The starting design is a 115-residue nanobody modelled against the DNA sulfur modification protein DndE. Every structure and effect described here is computed, and none rests on a binding measurement. Residues are numbered sequentially along each chain, without an antibody numbering scheme.

Target sequence: MHLNKIKLTKDASDRLKQLKARTGLTPNILSRIGFCMSLSDPAIPDPGEYPEEDREFNRYTLLGEWDALYVAMLRQRMLNDELPDDAVEVDYFRAHLNRGVIALSRQVKSIADLASLAIT

Starting nanobody: QVQLVESGGGLVQAGGSLRLSCAASGFTVSSASSAWYRQAPGKEREWVAAIYRNSGRTKYADSVKGRFTISRDNAKNTVYLQMNSLKPEDTAVYYCYVLYRRSYWGQGTQVTVSA

In silico complex, binder last:
Amino acid sequence: MHLNKIKLTKDASDRLKQLKARTGLTPNILSRIGFCMSLSDPAIPDPGEYPEEDREFNRYTLLGEWDALYVAMLRQRMLNDELPDDAVEVDYFRAHLNRGVIALSRQVKSIADLASLAIT
Amino acid sequence: QVQLVESGGGLVQAGGSLRLSCAASGFTVSSASSAWYRQAPGKEREWVAAIYRNSGRTKYADSVKGRFTISRDNAKNTVYLQMNSLKPEDTAVYYCYVLYRRSYWGQGTQVTVSA
């Protein structure tokens, strides 16, 4: 995966700001949590629903030392979803990132809600 | 042009059964992963079941496992959701979903389960 920058939708960007205010966690940590939530969602996300509109992440900063792990998890999910061979990895990374931030925003209204997600 | 048309919804008593159909046109159902979603009044749309394009593997939400079965008939180009042991909590508009290059949604069919 050769993309160094990843942009969110306007909606996901706004939700990420709200999550930071609610939890005190950095956007990078919140986005990693959201991405993992999206990977656990059995529905296949559609990259076409998540245009590049607003907040931009540097991939190195977003994933840090965990980059190889996140890419491996994405690739396994794409295989499990039985996507066509021409499916573009960076598009699905963006889709899971956006969908995950949106899902996290819906479930987490305070830091206490985040602890409840860790138990489940 | 991809088109999905759901049918088979209706009113049924708790414990009853319904079979939803999703007739597809503009593509072959075996070339796409298919799913059913549902949306109850005042709630967000939730995933119910999926069938994968190559393997034919199926997956189910925990709330419907053992009661619902997703299947497809390639000759009729149709995806089905067999719903058994229906509960009032299953009341929702049910949507057919396919991922064929992009997402496509049906118009939805109402399922109402009375106590």

The nanobody sits mainly on two acidic loops of DndE. At one, CDR2 gathers around the target's Glu82: Tyr52 rests against it, Arg53, Asn54 and Ser55 hydrogen-bond to it, and Arg57 forms a salt bridge. Arg53 and Arg57 also reach the target backbone at Leu83 and Asn80, respectively. At the other loop, Leu99 of CDR3 lies against the target's Ile44, and Ser103 hydrogen-bonds to Asp46 and the nearby helical Glu49. From the framework, Trp47 covers the target's Pro42 and Glu44 pairs with its Arg106.

Each mutant carries one new nanobody substitution and is compared with the best design so far, initially the starting design.

L99F, in CDR3, is predicted to be neutral. Leucine touches the target's Ile44, and the larger phenylalanine keeps that contact while extending to Asp46 and Tyr92. The extra reach brings no net benefit, so Leu99 stays.

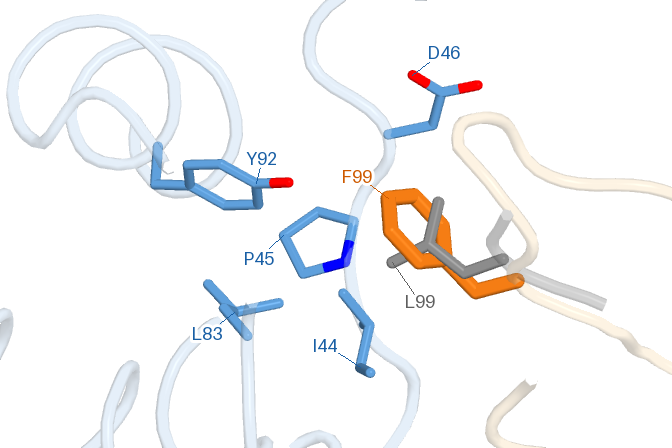
L99F near the target's Ile44, Asp46 and Tyr92, with the old side chain in gray, the new one in orange and target residues in blue. In every panel, a dashed line is a polar contact in that particular model; only those that persist from model to model count as bonds in the text.

S55D, in CDR2, is strongly disfavored by the calculation. Ser55 hydrogen-bonds to the target's Glu82 through both its backbone and its hydroxyl, whereas the mutant cannot be placed reliably on the target. Aspartate would put a negative side chain that cannot donate hydrogen bonds beside another carboxylate, a plausible source of trouble. The serine is kept.

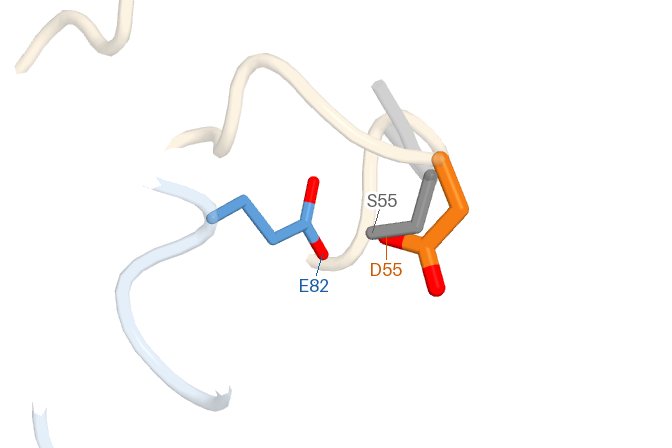
S55D laid onto the earlier design's pose, beside the target's Glu82.

With S55N, predicted affinity decreases sharply. Again no dependable binding arrangement emerges to replace the serine's bonds to the target's Glu82. Asparagine is uncharged and can donate hydrogen bonds, so charge repulsion cannot account for both results. The size and geometry of serine probably matter, and it remains.

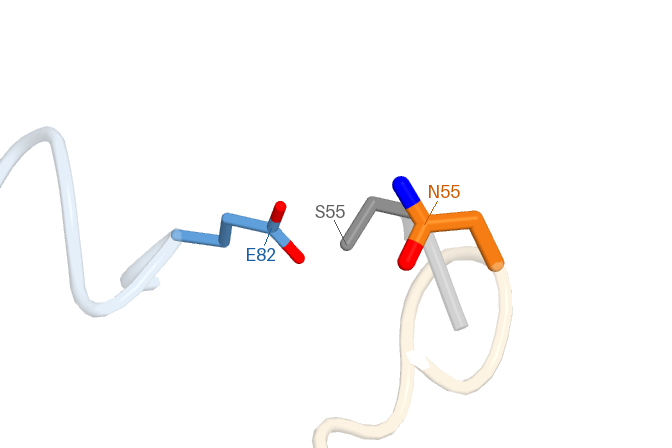
S55N beside the target's Glu82.

Y52V, also in CDR2, leaves predicted affinity about the same. Valine keeps the tyrosine's contact with the target's Glu82 and adds Asp81, while the nanobody's Ser33, Trp47 and Ala50 gain contacts with the target's Ile44, Asp41 and Pro42, respectively. However, Arg53 loses its hydrogen bond to the target's Leu83, and Asn54 its bond to Glu82. These gains and losses may cancel, and Tyr52 is retained.

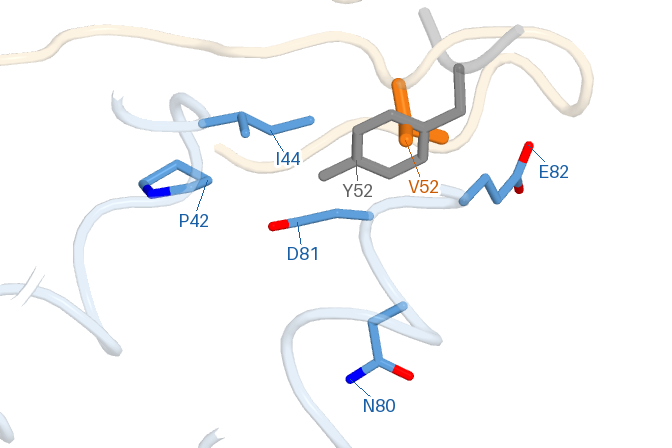
Y52V with the target's Pro42, Ile44, Asp81 and Glu82.

S33N, in CDR1, is predicted to be beneficial. Serine only grazes the target's Ile44 and Asp81. Asparagine sits against Ile44 and hydrogen-bonds to the backbone of Asp81 and Glu82, so its longer, polar side chain appears to bridge the two loops. Nearby, the nanobody's Arg53 gains a salt bridge to the target's Asp85, Leu99 shifts from Ile44 to Pro84, and Ser103 fits less closely against Asp46. This mutant becomes the best design so far.

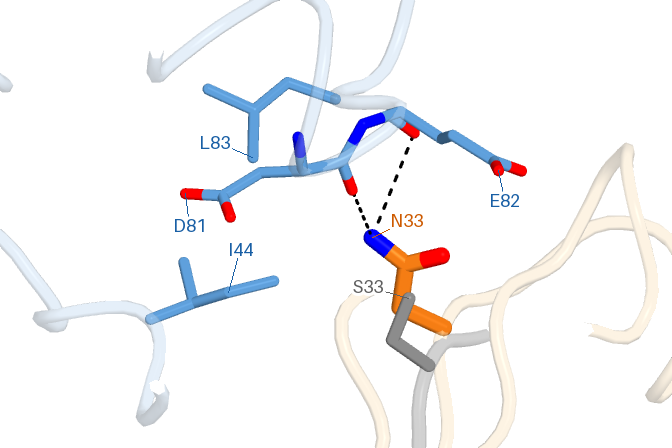
S33N with the target's Ile44, Asp81, Glu82 and Leu83.

Y52K causes a large decrease in predicted affinity. Tyrosine now lies against the target's Asp81 and Glu82, and lysine keeps only the Glu82 contact, without forming a salt bridge. The nanobody's Arg57 loses its bonds to Asn80 and Glu82, and Arg53 loses Asp85. Although a positive charge might seem suited to an acidic loop, here it appears to disturb the arginines already in place. The substitution is dropped.

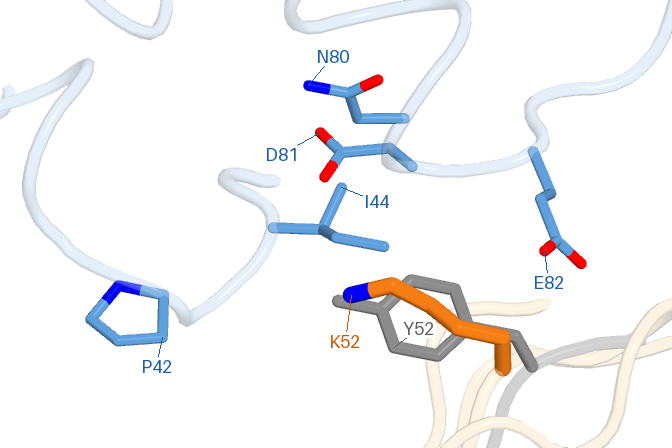
Y52K near the target's Asn80, Asp81 and Glu82.

Y97H, at the base of CDR3, is favored by the calculation. Tyrosine merely brushes the target's Asp46, and histidine makes no lasting contact with DndE. The nanobody even gives up the links from Asn33 to the Glu82 backbone, from Arg53 to Asp85 and from Leu99 to Pro84. The contacts do not explain the improvement. His97 joins Asn33 in the best design so far.

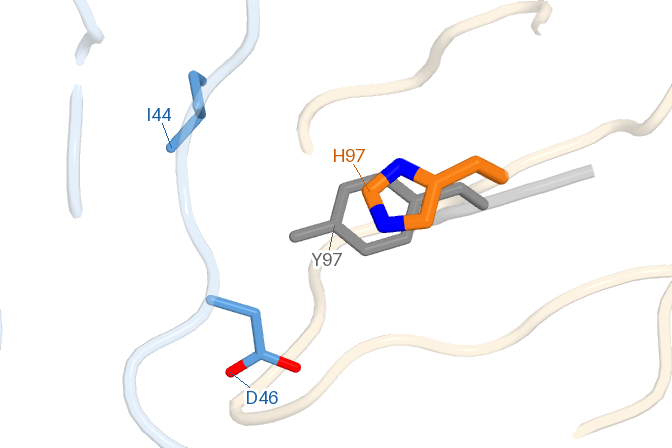
Y97H near the target's Ile44 and Asp46.

Predicted affinity decreases with R57F, in CDR2. Arginine hydrogen-bonds to the backbone of the target's Asn80 and forms a salt bridge with Glu82. Phenylalanine has neither a charge nor a side-chain donor and makes no steady contact, which likely accounts for the loss. Arg57 stays.

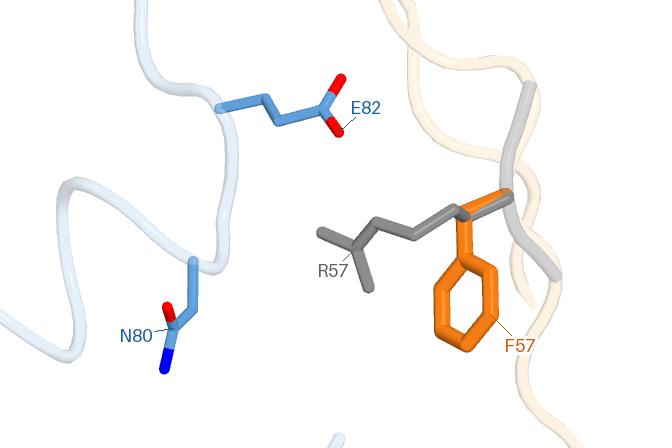
R57F with the target's Asn80 and Glu82.

S55Y is predicted to be deleterious. The serine's hydrogen bonds to the target's Glu82 disappear, and tyrosine finds no stable partner. New contacts from the nanobody's Tyr37 to the target's Ala43 and from Asn54 to Glu82 do not compensate. A hydroxyl on a long aromatic side chain seems unable to stand in for one close to the backbone, so Ser55 is kept.

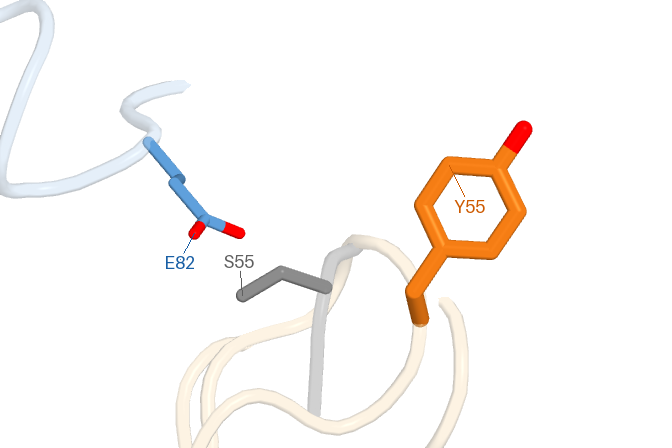
S55Y beside the target's Glu82.

The calculation disfavors R57Y. Tyrosine can donate a hydrogen bond, yet it takes over neither of the arginine's interactions with the target's Asn80 and Glu82. Together with the phenylalanine result, this suggests that the position benefits from a long, flexible, positively charged side chain. Arginine is retained.

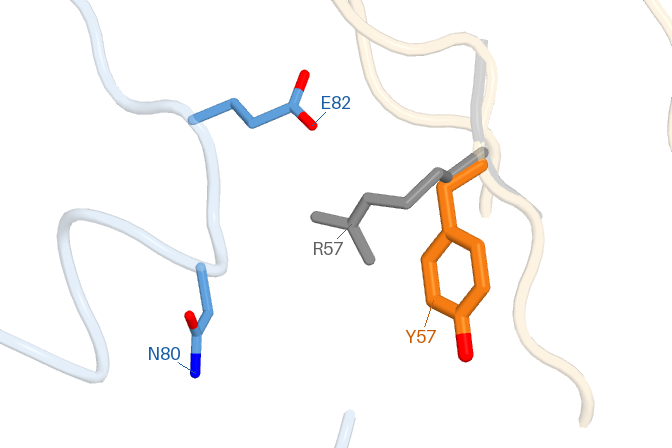
R57Y with the target's Asn80 and Glu82.

L99F, now made alongside Asn33 and His97, is predicted to be neutral. In this background leucine contacts the target's Ile44 and Asp46. Phenylalanine keeps Asp46 but trades Ile44 for Tyr92, apparently an even exchange, and is not carried forward.

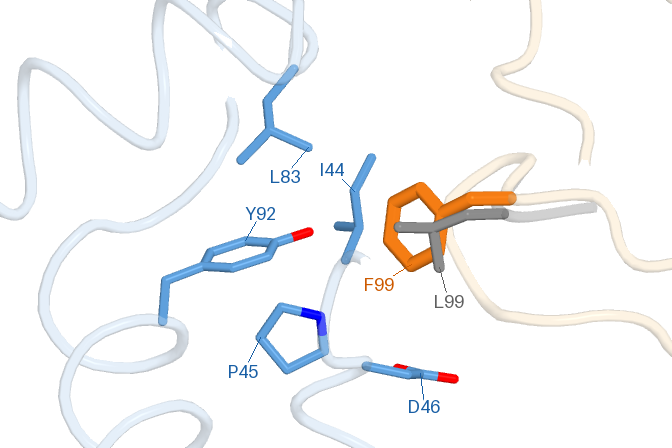
L99F with the target's Ile44, Asp46 and Tyr92.

R102K, in CDR3, has little effect on predicted affinity. Arginine has only a glancing contact with the target's Asp46, and lysine has none that persists. A swap that preserves charge at the edge of the interface probably has little to disturb. Arg102 remains.

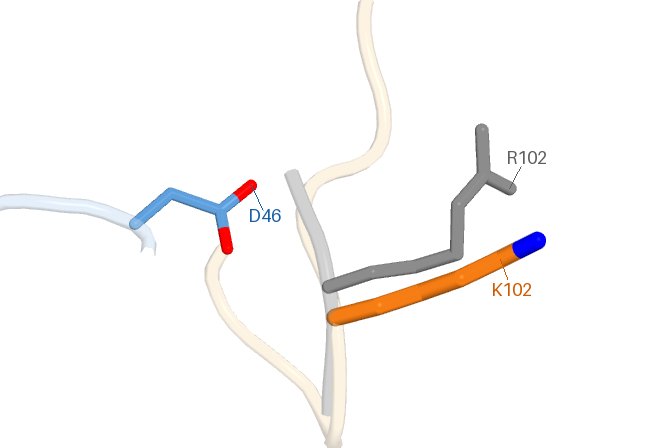
R102K near the target's Asp46.

With Y52F, predicted affinity decreases. Phenylalanine rests against the target's Asp81 and Glu82 just as tyrosine does, so the contacts offer no explanation. The missing hydroxyl may matter in this polar setting, but valine also lacks it and was neutral in the starting design, so it is not a general requirement. Tyr52 stays.

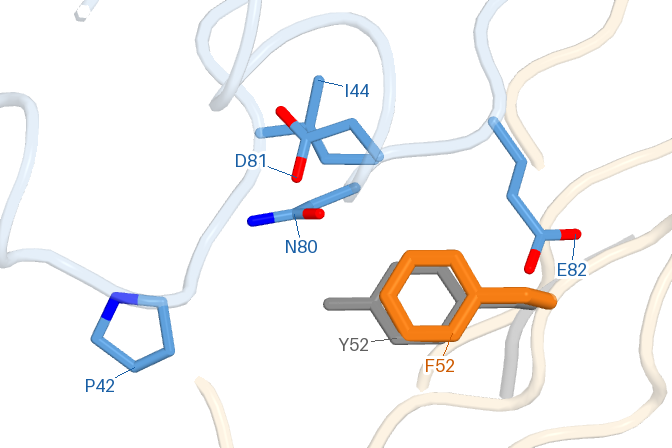
Y52F near the target's Asn80, Asp81 and Glu82.

L99G is disfavored by the calculation. Removing the side chain removes the contacts with the target's Ile44 and Asp46, and may also loosen CDR3. Since phenylalanine has been tolerated and glycine is not, the position appears to need some hydrophobic bulk. Leucine is kept.

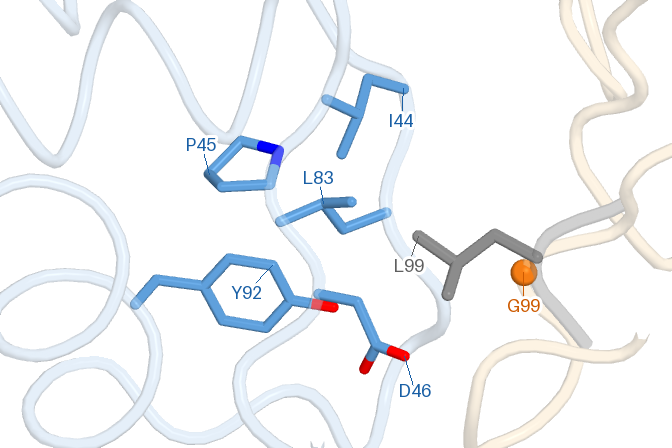
L99G with the target's Ile44, Asp46 and Tyr92.

Predicted affinity increases with S103G, in CDR3. Serine hydrogen-bonds to the target's Asp46 through its backbone and side chain, while glycine hardly touches it. In exchange, the nanobody's His97 settles against Asp46 and hydrogen-bonds to it, and framework Trp105 bonds to the target's Glu49. Removing the side chain seems to let these neighbors approach, more than repaying the lost bonds. The best design so far now carries Asn33, His97 and Gly103.

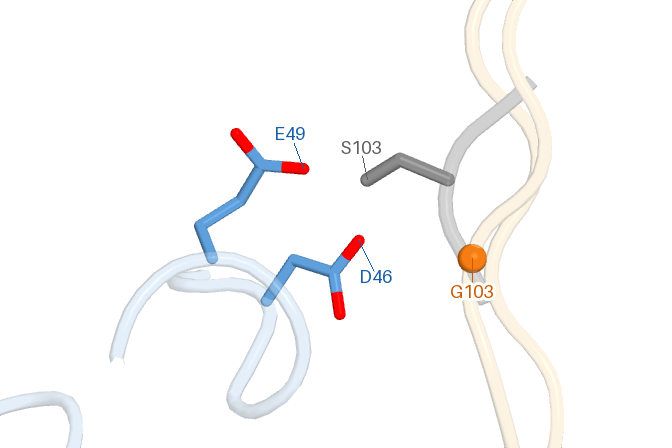
S103G with the target's Asp46 and Glu49.

L99F, made with Gly103 present, is predicted to be strongly deleterious. Phenylalanine keeps the leucine's contacts with the target's Ile44 and Asp46 and adds Leu83 and Tyr92. The nanobody also gains hydrogen bonds from Arg53 to the Leu83 backbone and from its Gly103 backbone to Asp46. But His97 loses its hold on Asp46, and Trp105 its bond to Glu49. The ring, tolerated earlier, probably conflicts with the arrangement that Gly103 allows, so a substitution can behave quite differently once its neighbors change. Leu99 stays.

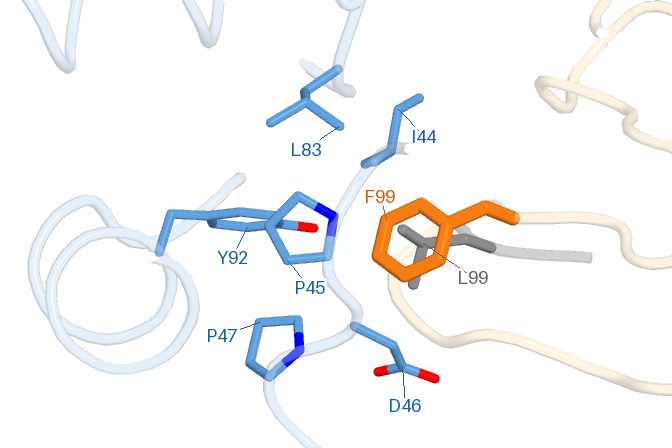
L99F among the target's Ile44, Asp46, Leu83 and Tyr92.

R53Y, in CDR2, decreases predicted affinity. Arginine hydrogen-bonds to the backbone of the target's Glu82 and lies along Pro84, whereas tyrosine only leans on Glu82. Losing both the backbone bond and a positive charge beside an acidic loop is the likely cost. Arg53 is retained.

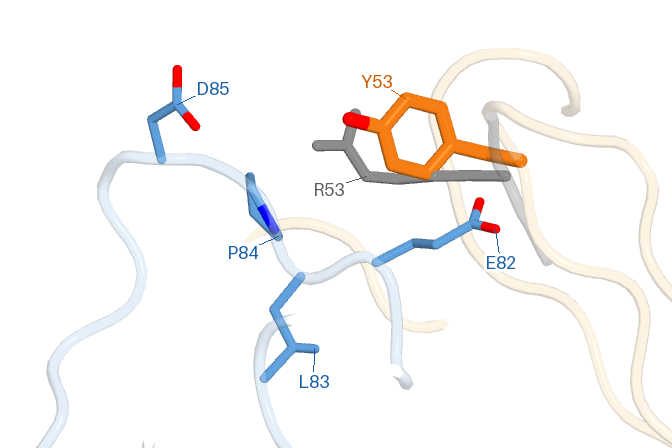
R53Y with the target's Glu82, Leu83, Pro84 and Asp85.

The calculation strongly disfavors G103L. Leucine presses against the target's Asp46, which glycine only skims, and His97 loses its interactions there. Framework Glu44 also fits less closely against the target's Arg106. New bonds from the nanobody's Asn33 to Glu82 and from Arg53 to Leu83 and Asp85 do not offset this. As with serine, a side chain here seems to keep His97 from Asp46, and leucine offers the carboxylate no hydrogen bond in return. Gly103 is kept.

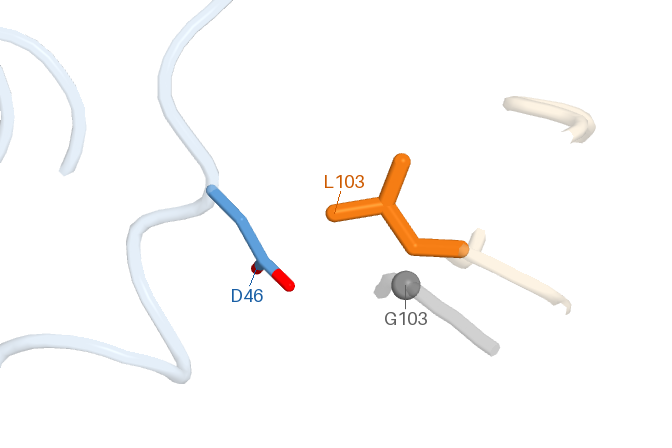
G103L beside the target's Asp46.

The best design overall combines S33N, Y97H and S103G. Its predicted affinity is far higher than that of the starting design, and its interface is modelled with confidence.

Final nanobody: QVQLVESGGGLVQAGGSLRLSCAASGFTVSSANSAWYRQAPGKEREWVAAIYRNSGRTKYADSVKGRFTISRDNAKNTVYLQMNSLKPEDTAVYYCHVLYRRGYWGQGTQVTVSA

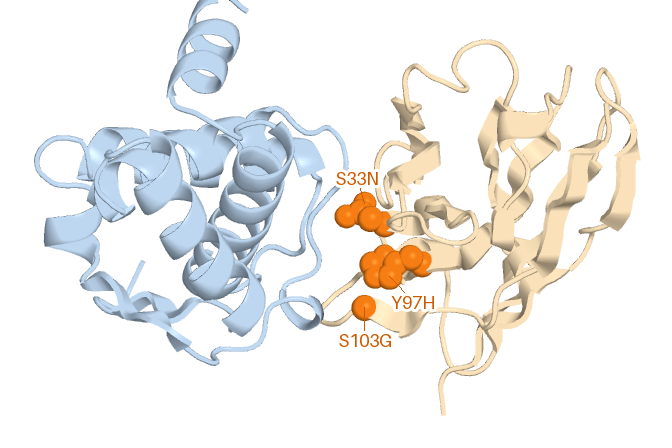
The final complex, with DndE in pale blue, the nanobody in pale orange and the side chains that differ from the start as orange spheres.

Against DndE, the predictions favor a binder that surrounds the target's Glu82 with hydrogen-bond donors and well-placed positive charge. In CDR2 this means a small serine at 55, arginines at 53 and 57, and the backbone of Asn54. Tyrosine suits position 52, although valine was tolerated in the starting design. Asparagine at 33 links the two target loops through Ile44 and the Asp81 backbone.

Around the target's Ile44 and Asp46, the predictions favor a medium-sized hydrophobic leucine at 99, histidine at 97 and glycine at 103, which appears to leave room for His97 to reach Asp46 and Trp105 to reach Glu49. The final model also pairs the nanobody's Glu44, Arg45 and Arg101 with the target's Arg106, Glu49 and Asp86, and sets Trp47 against Pro42 and Ala43 and Tyr100 against Pro84, though no substitution tests these positions.

The calculation disfavors larger residues at 55, aromatic replacements for the CDR2 arginines, lysine or phenylalanine at 52, glycine at 99 and bulk at 103. Phenylalanine at 99 is also best avoided once Gly103 is present, because its extra contacts come at the expense of the polar bonds from His97 and Trp105.